Point mutations in a minibinder against ribosomal protein S18-alanine N-acetyltransferase

The target is ribosomal protein S18-alanine N-acetyltransferase.

Target sequence: MIRRDMAEVLQIEDESFDFPWLEDDFIRCLRQRNCIGMCAEYEDRVVGFMIYELHKTRIYLLNLAVAEQMRRRGVGSQMIAKLIAKLSQQRRNRLLTEVRETNLDAQIFFRENGFRAISVLRGFYEDTPEDAYLMQYRHDPSTERRDSPMNRISRFAG

Starting binder sequence: NNEGYDLVVTLVLTNRGPPNDRIEDLYDLFKRKVRLIQRAFRRGGLNFEQAKEKVERAKRKYEALMKEVGGDLVELSLKIELIPV

Modelled complex:
Amino acid sequence: MIRRDMAEVLQIEDESFDFPWLEDDFIRCLRQRNCIGMCAEYEDRVVGFMIYELHKTRIYLLNLAVAEQMRRRGVGSQMIAKLIAKLSQQRRNRLLTEVRETNLDAQIFFRENGFRAISVLRGFYEDTPEDAYLMQYRHDPSTERRDSPMNRISRFAG
Amino acid sequence: NNEGYDLVVTLVLTNRGPPNDRIEDLYDLFKRKVRLIQRAFRRGGLNFEQAKEKVERAKRKYEALMKEVGGDLVELSLKIELIPV
Repeated sequence: MIRRDMAEVLQIEDESFDFPWLEDDFIRCLRQRNCIGMCAEYEDRVVGFMIYELHKTRIYLLNLAVAEQMRRRGVGSQMIAKLIAKLSQQRRNRLLTEVRETNLDAQIFFRENGFRAISVLRGFYEDTPEDAYLMQYRHDPSTERRDSPMNRISRFAG
Repeated sequence: NNEGYDLVVTLVLTNRGPPNDRIEDLYDLFKRKVRLIQRAFRRGGLNFEQAKEKVERAKRKYEALMKEVGGDLVELSLKIELIPV
């Protein structure tokens, strides 16, 4: 995703969610080396996007949206399929995302694409008192384990 | 609003036990919760003391969950700073 796409991405985001990401949320995320933005294009227009983070054994889907006029035409499922294909190619074996408990359309969409709810994250959001469902796609059972040291240090600015 | 400041959170996860996917997942979720708190602070929905309290509460919650898996071999520590942009 490049900055010229940002205006179209922001419009899709704003029409899709009650509590949309703002431009600085996208910028802060995309500064990180492991955070990747992808756009779906149709007739030279952005019609969908996703933002995801690459981790050692998993991919975290942070945001996904499809333009209203292109919904129900398979754009979202095509984006998910491309992300699932990266699981096989990169030895990452599962894809995770959080879905608001009130966002039934998203819950159905992820279930139809092979995700299952594996946990409830109580009080997860700060803009509402909602819980989140943690949903997971596991492409194949994996025998790979982390062999890295278990100390993790994270420093980030908000 | 808090536009002139960053809420900087430094986290250290120590696990002296074997690698464990559930501990790693809990750490990732804790980081995502911290980012939501940082966003609320940046937008003026929380002052610094409120944001600090919420981060510390989240730390206690996620550390307790990690300790259910790894016992005393697992520890979270954190440092919270307010830094001019």

All structures and outcomes described here are computed predictions, assessed at the binding interface, rather than measurements.

Design 1. Together, D6S in the binder's first strand and L36F in its first helix are predicted to weaken binding greatly. In the starting design, D6 forms a salt bridge with target R28, and L36 rests against target F124 and Y125. The mutant cannot be placed reliably on the target. Lost charge pairing or crowding by the larger ring could be responsible, and the starting sequence remains the working design.

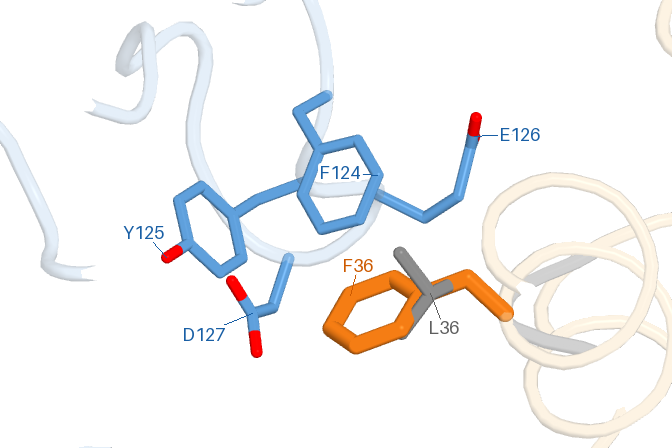
L36F beside target F124, Y125 and E126, with the old side chain in gray, the new one in orange and target residues in blue. Each close-up shows one of several predicted models, with close polar atoms joined by dashes; some don't hold up in repeat predictions, and the text doesn't count them.

Design 2. With L11M in the first strand and P18D in a loop, computed binding is essentially unchanged. Neither binder position makes a consistent contact with the target before or after mutation, which probably accounts for the indifference. Neither mutation is kept.

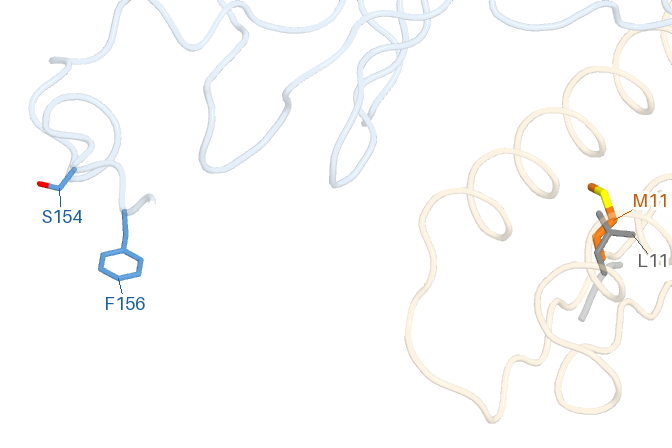
L11M, shown with target S154 and F156.

Design 3. K33F, in the first helix, makes the modelled interface deteriorate sharply and is discarded. The lysine hydrogen-bonds to the backbone of target G123 and F124 and forms a salt bridge with E126 in the same loop. A phenyl ring offers neither a donor nor a charge, a likely reason why no dependable binding mode emerges.

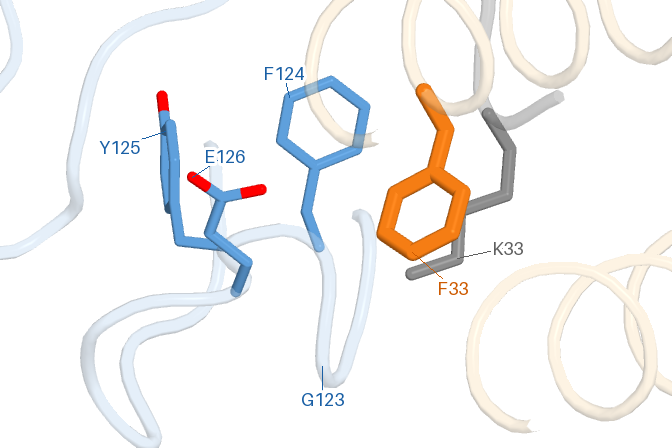
K33F at the target loop comprising G123, F124, Y125 and E126.

Design 4. Computed binding goes down with L29E in the first helix, so leucine stays. It lies against target L121 and L134, a hydrophobic patch on the strands where burying a carboxylate would presumably be costly. The mutant's placement is too uncertain to assign new contacts.

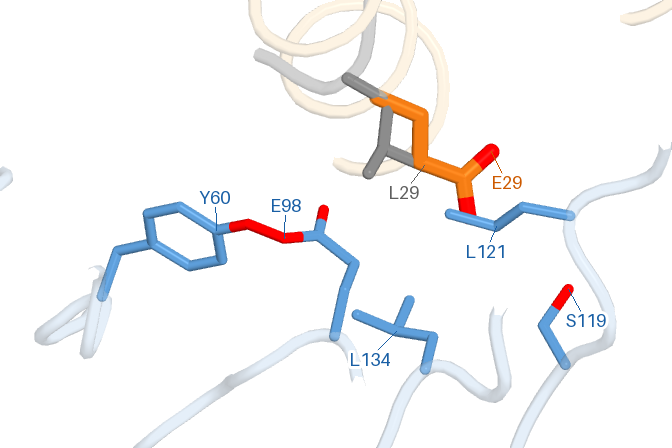
L29E with target Y60, E98, L121 and L134.

Design 5. Y27D, also in the first helix, leaves the modelled interface about as it was and is not adopted. Neither tyrosine nor aspartate engages the target steadily, consistent with tolerance of this marked change in size and charge.

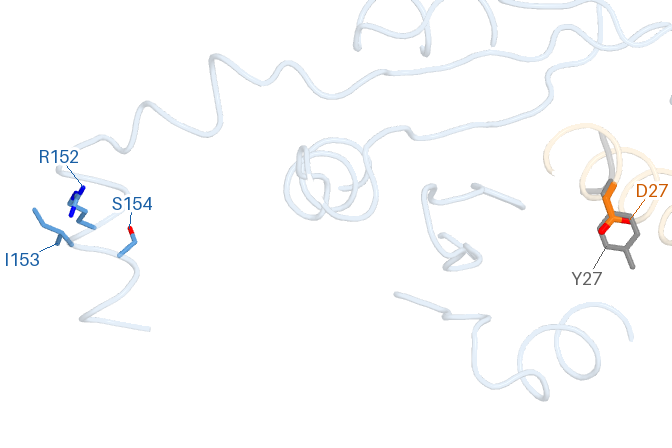
Y27D, shown with target R152, I153 and S154.

Design 6. The first-helix mutation D25W is predicted to weaken binding and is dropped. Binder D25 forms salt bridges with target R58 and R94, whereas tryptophan only leans against R58. Binder D21 picks up a salt bridge to target R94, but this apparently does not make up for removing an acid from the basic patch.

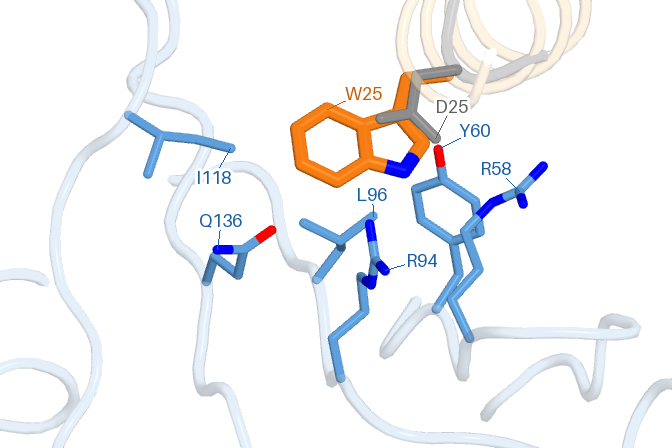
Binder D25W with target R58, Y60, R94 and L96.

Design 7. With K54M in the second helix, computed binding falls steeply, and the working design is unchanged. K54 lies along target E126 and forms a salt bridge with it. Methionine keeps a long, flexible side chain but loses the charge, and the model no longer settles on a bound arrangement. This suggests that packing alone is insufficient here.

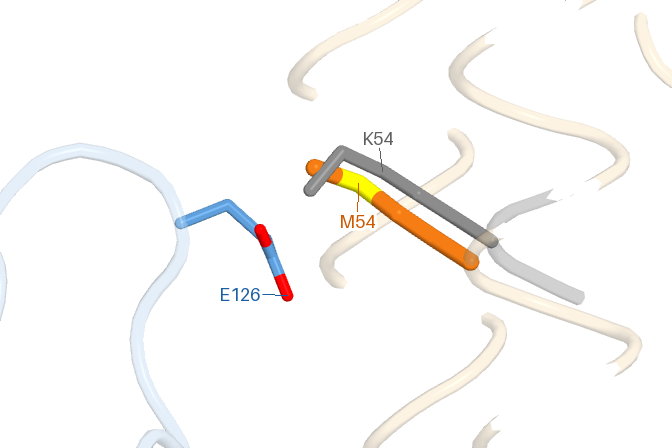
K54M and target E126.

Design 8. Combining I37Y in the first helix with K54R in the second causes a large deterioration of the modelled interface, and neither is retained. Both original residues touch target E126, with K54 also pairing with its charge. Arginine preserves the positive charge, so added bulk or altered geometry may be the problem. However, the mutant complex is poorly defined, and the mutations' effects cannot be separated.

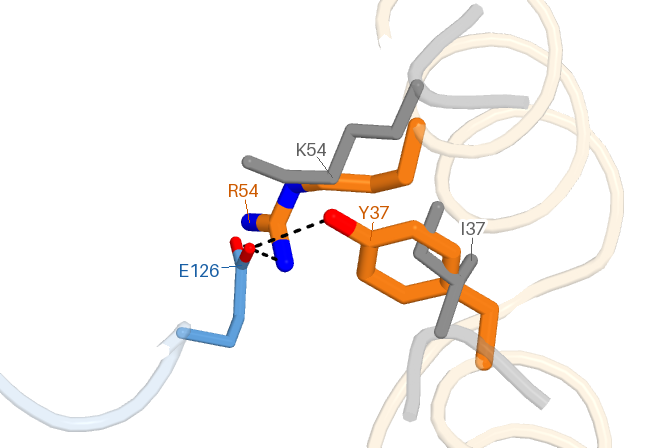
I37Y and K54R around target E126.

Design 9. Y62I, in the second helix, is predicted to weaken binding severely and is set aside. The tyrosine only grazes target F124, yet the mutant has no reliable docked position. So slight a contact does not explain the loss; the ring may instead support the binder's own fold.

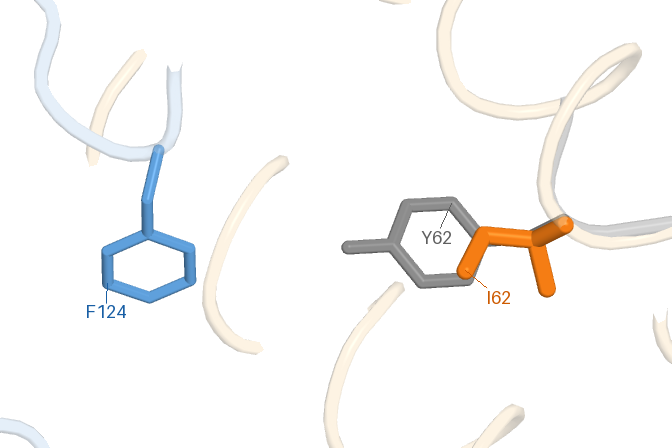
Y62I and target F124.

Design 10. Computed binding goes up with L11E in the first strand, and this becomes the working design. Neither leucine nor glutamate holds a steady contact with the target, and binder K61 loses its hydrogen bond to the backbone of target R122. The contacts therefore leave the gain unexplained.

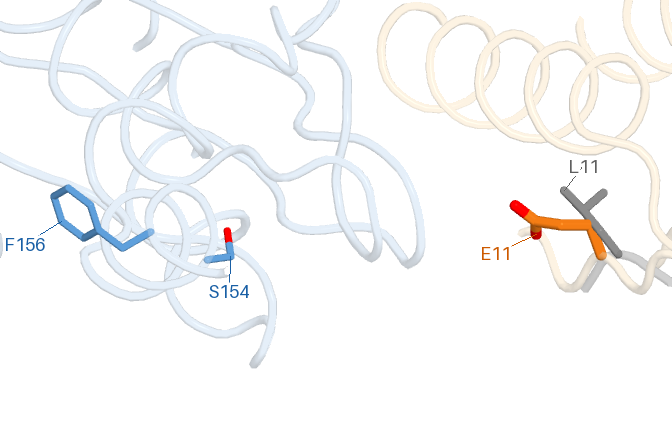
L11E, shown with target S154 and F156.

Design 11. The modelled interface deteriorates greatly with R42H in the first helix, so arginine is kept. R42 forms salt bridges with target D24 and D25 while lying against the like-charged target R28. Histidine, shorter and mostly neutral, retains only the R28 contact, and binder R39 loses its hydrogen bonds to the backbone of target F19 and P20. These acidic residues of the target helix appear to favor a long, positive partner.

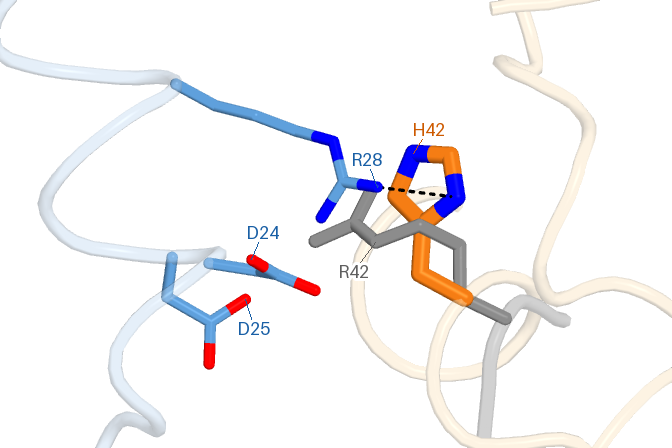
R42H with target D24, D25 and R28.

Design 12. D28I, in the first helix, is predicted to strengthen binding and joins L11E in the working design. The aspartate pairs with target R58 and touches Y60. Isoleucine gives up that salt bridge but packs across target H55, R58 and Y60. Binder D21 now pairs with target R58 and binder L29 reaches target Y60, although binder R32 loses its packing against target E98. Broader packing, with a nearby acid taking over the charge pairing, plausibly explains the gain.

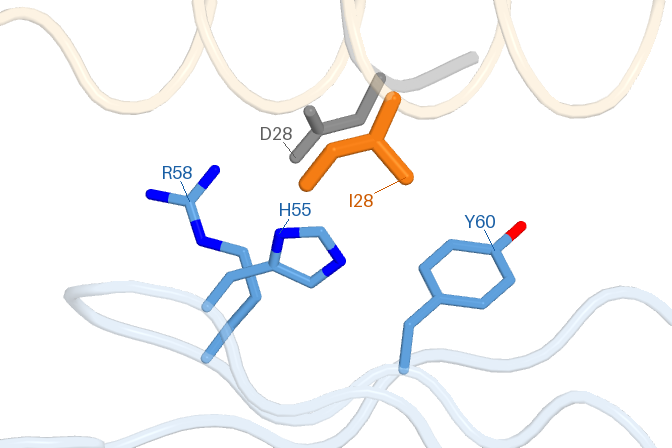
D28I with target H55, R58 and Y60.

Design 13. With I28N at the same position, computed binding goes down, and isoleucine stays. Asparagine touches and hydrogen-bonds to target Y60 but gives up H55 and R58, while binder L29 loses its contact with Y60. A new salt bridge joins binder D21 to target R94, but the polar gains seem worth less than the lost packing.

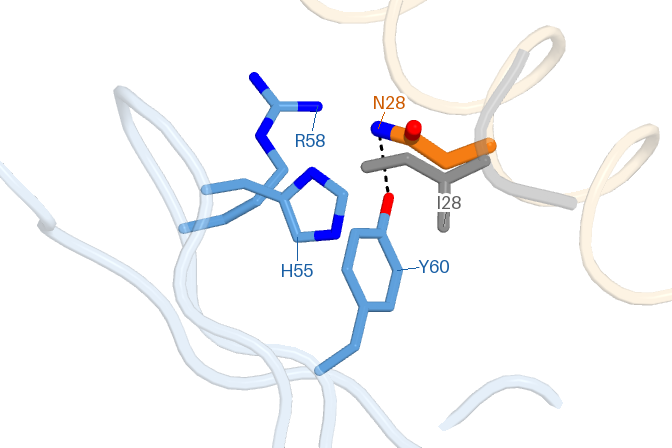
I28N with target H55, R58 and Y60.

Design 14. I28F is predicted to weaken binding and is not carried forward. Of isoleucine's target partners, phenylalanine keeps only Y60. Binder L29 and R32 no longer pack against that tyrosine, and binder A40 loses target E126, although binder D25 gains a hydrogen bond to target Y60. Hydrophobicity alone thus appears insufficient at position 28, where a compact, branched shape may leave more room for its neighbors.

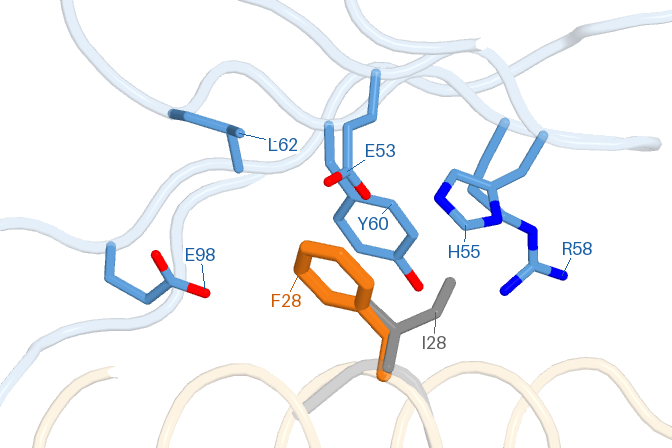
I28F with target H55, R58, Y60 and L62.

Design 15. The modelled interface improves with D6E in the first strand and L29I in the first helix, and both enter the working design. E6 preserves the salt bridge to target R28 with a longer side chain. I29 stays on target L121 and L134 and exchanges Y60 for F124. Either the added reach or the shifted hydrophobic packing could help, as neither mutation is tested alone.

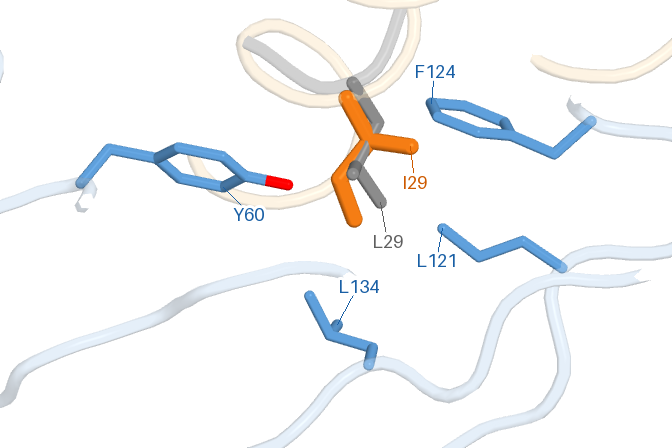
L29I with target Y60, L121, F124 and L134.

Design 16. E11L in the first strand and G45K in a loop together leave computed binding about level, so the working design stands. Binder position 11 still has no lasting target contact, and K45 merely brushes target D127, where glycine made no steady contact. Because restoring leucine costs little in this pairing, the value of E11 may depend on context.

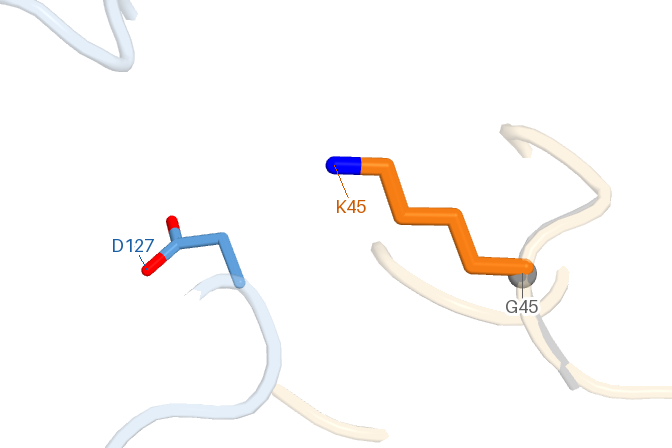
G45K and target D127.

Design 15 ranks highest overall. It carries D6E, L11E, D28I and L29I, has a confidently modelled interface, and is predicted to bind far more strongly than the starting design.

Final binder sequence: NNEGYELVVTEVLTNRGPPNDRIEDLYIIFKRKVRLIQRAFRRGGLNFEQAKEKVERAKRKYEALMKEVGGDLVELSLKIELIPV

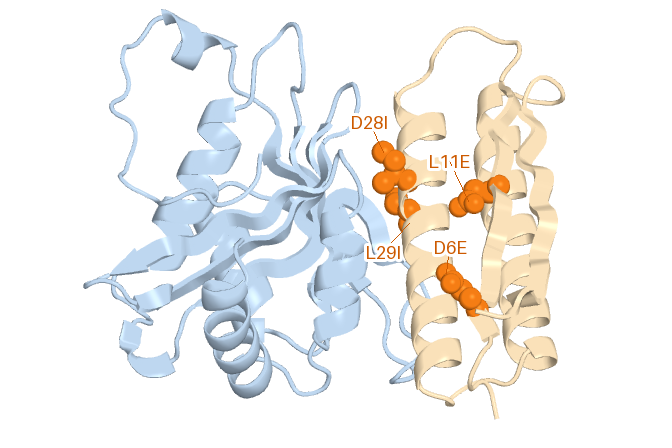
The final complex, with the target in pale blue, the binder in pale orange and the side chains that differ from the start as orange spheres.

The predictions favor a binder whose first helix carries most of the interface, combining aliphatic packing with matched charges. Isoleucine at binder position 28 spans target H55, R58 and Y60 and outperforms aspartate, asparagine and phenylalanine. Position 29 suits isoleucine or leucine, rather than an acid, against target L121 and L134. Binder L36 and I37 cover the target loop from F124 to E126; aromatic replacements there fare poorly, though each is tested only alongside another mutation.

Around this core, the models favor acids at binder position 25, facing target R58 and R94, and at position 6, facing target R28. They favor lysines at binder positions 33 and 54 for target E126, with K33 also bonding to the loop backbone, and arginine at 42 for target D24 and D25. Binder R39 and R43 join that acidic site, while R32 and R35 pair with target E98 and E53, respectively, although none of these is varied. The predictions argue against neutral replacements for binder D25, K33, R42 or K54, and against assuming that a residue with little target contact, such as binder Y62, is free to change.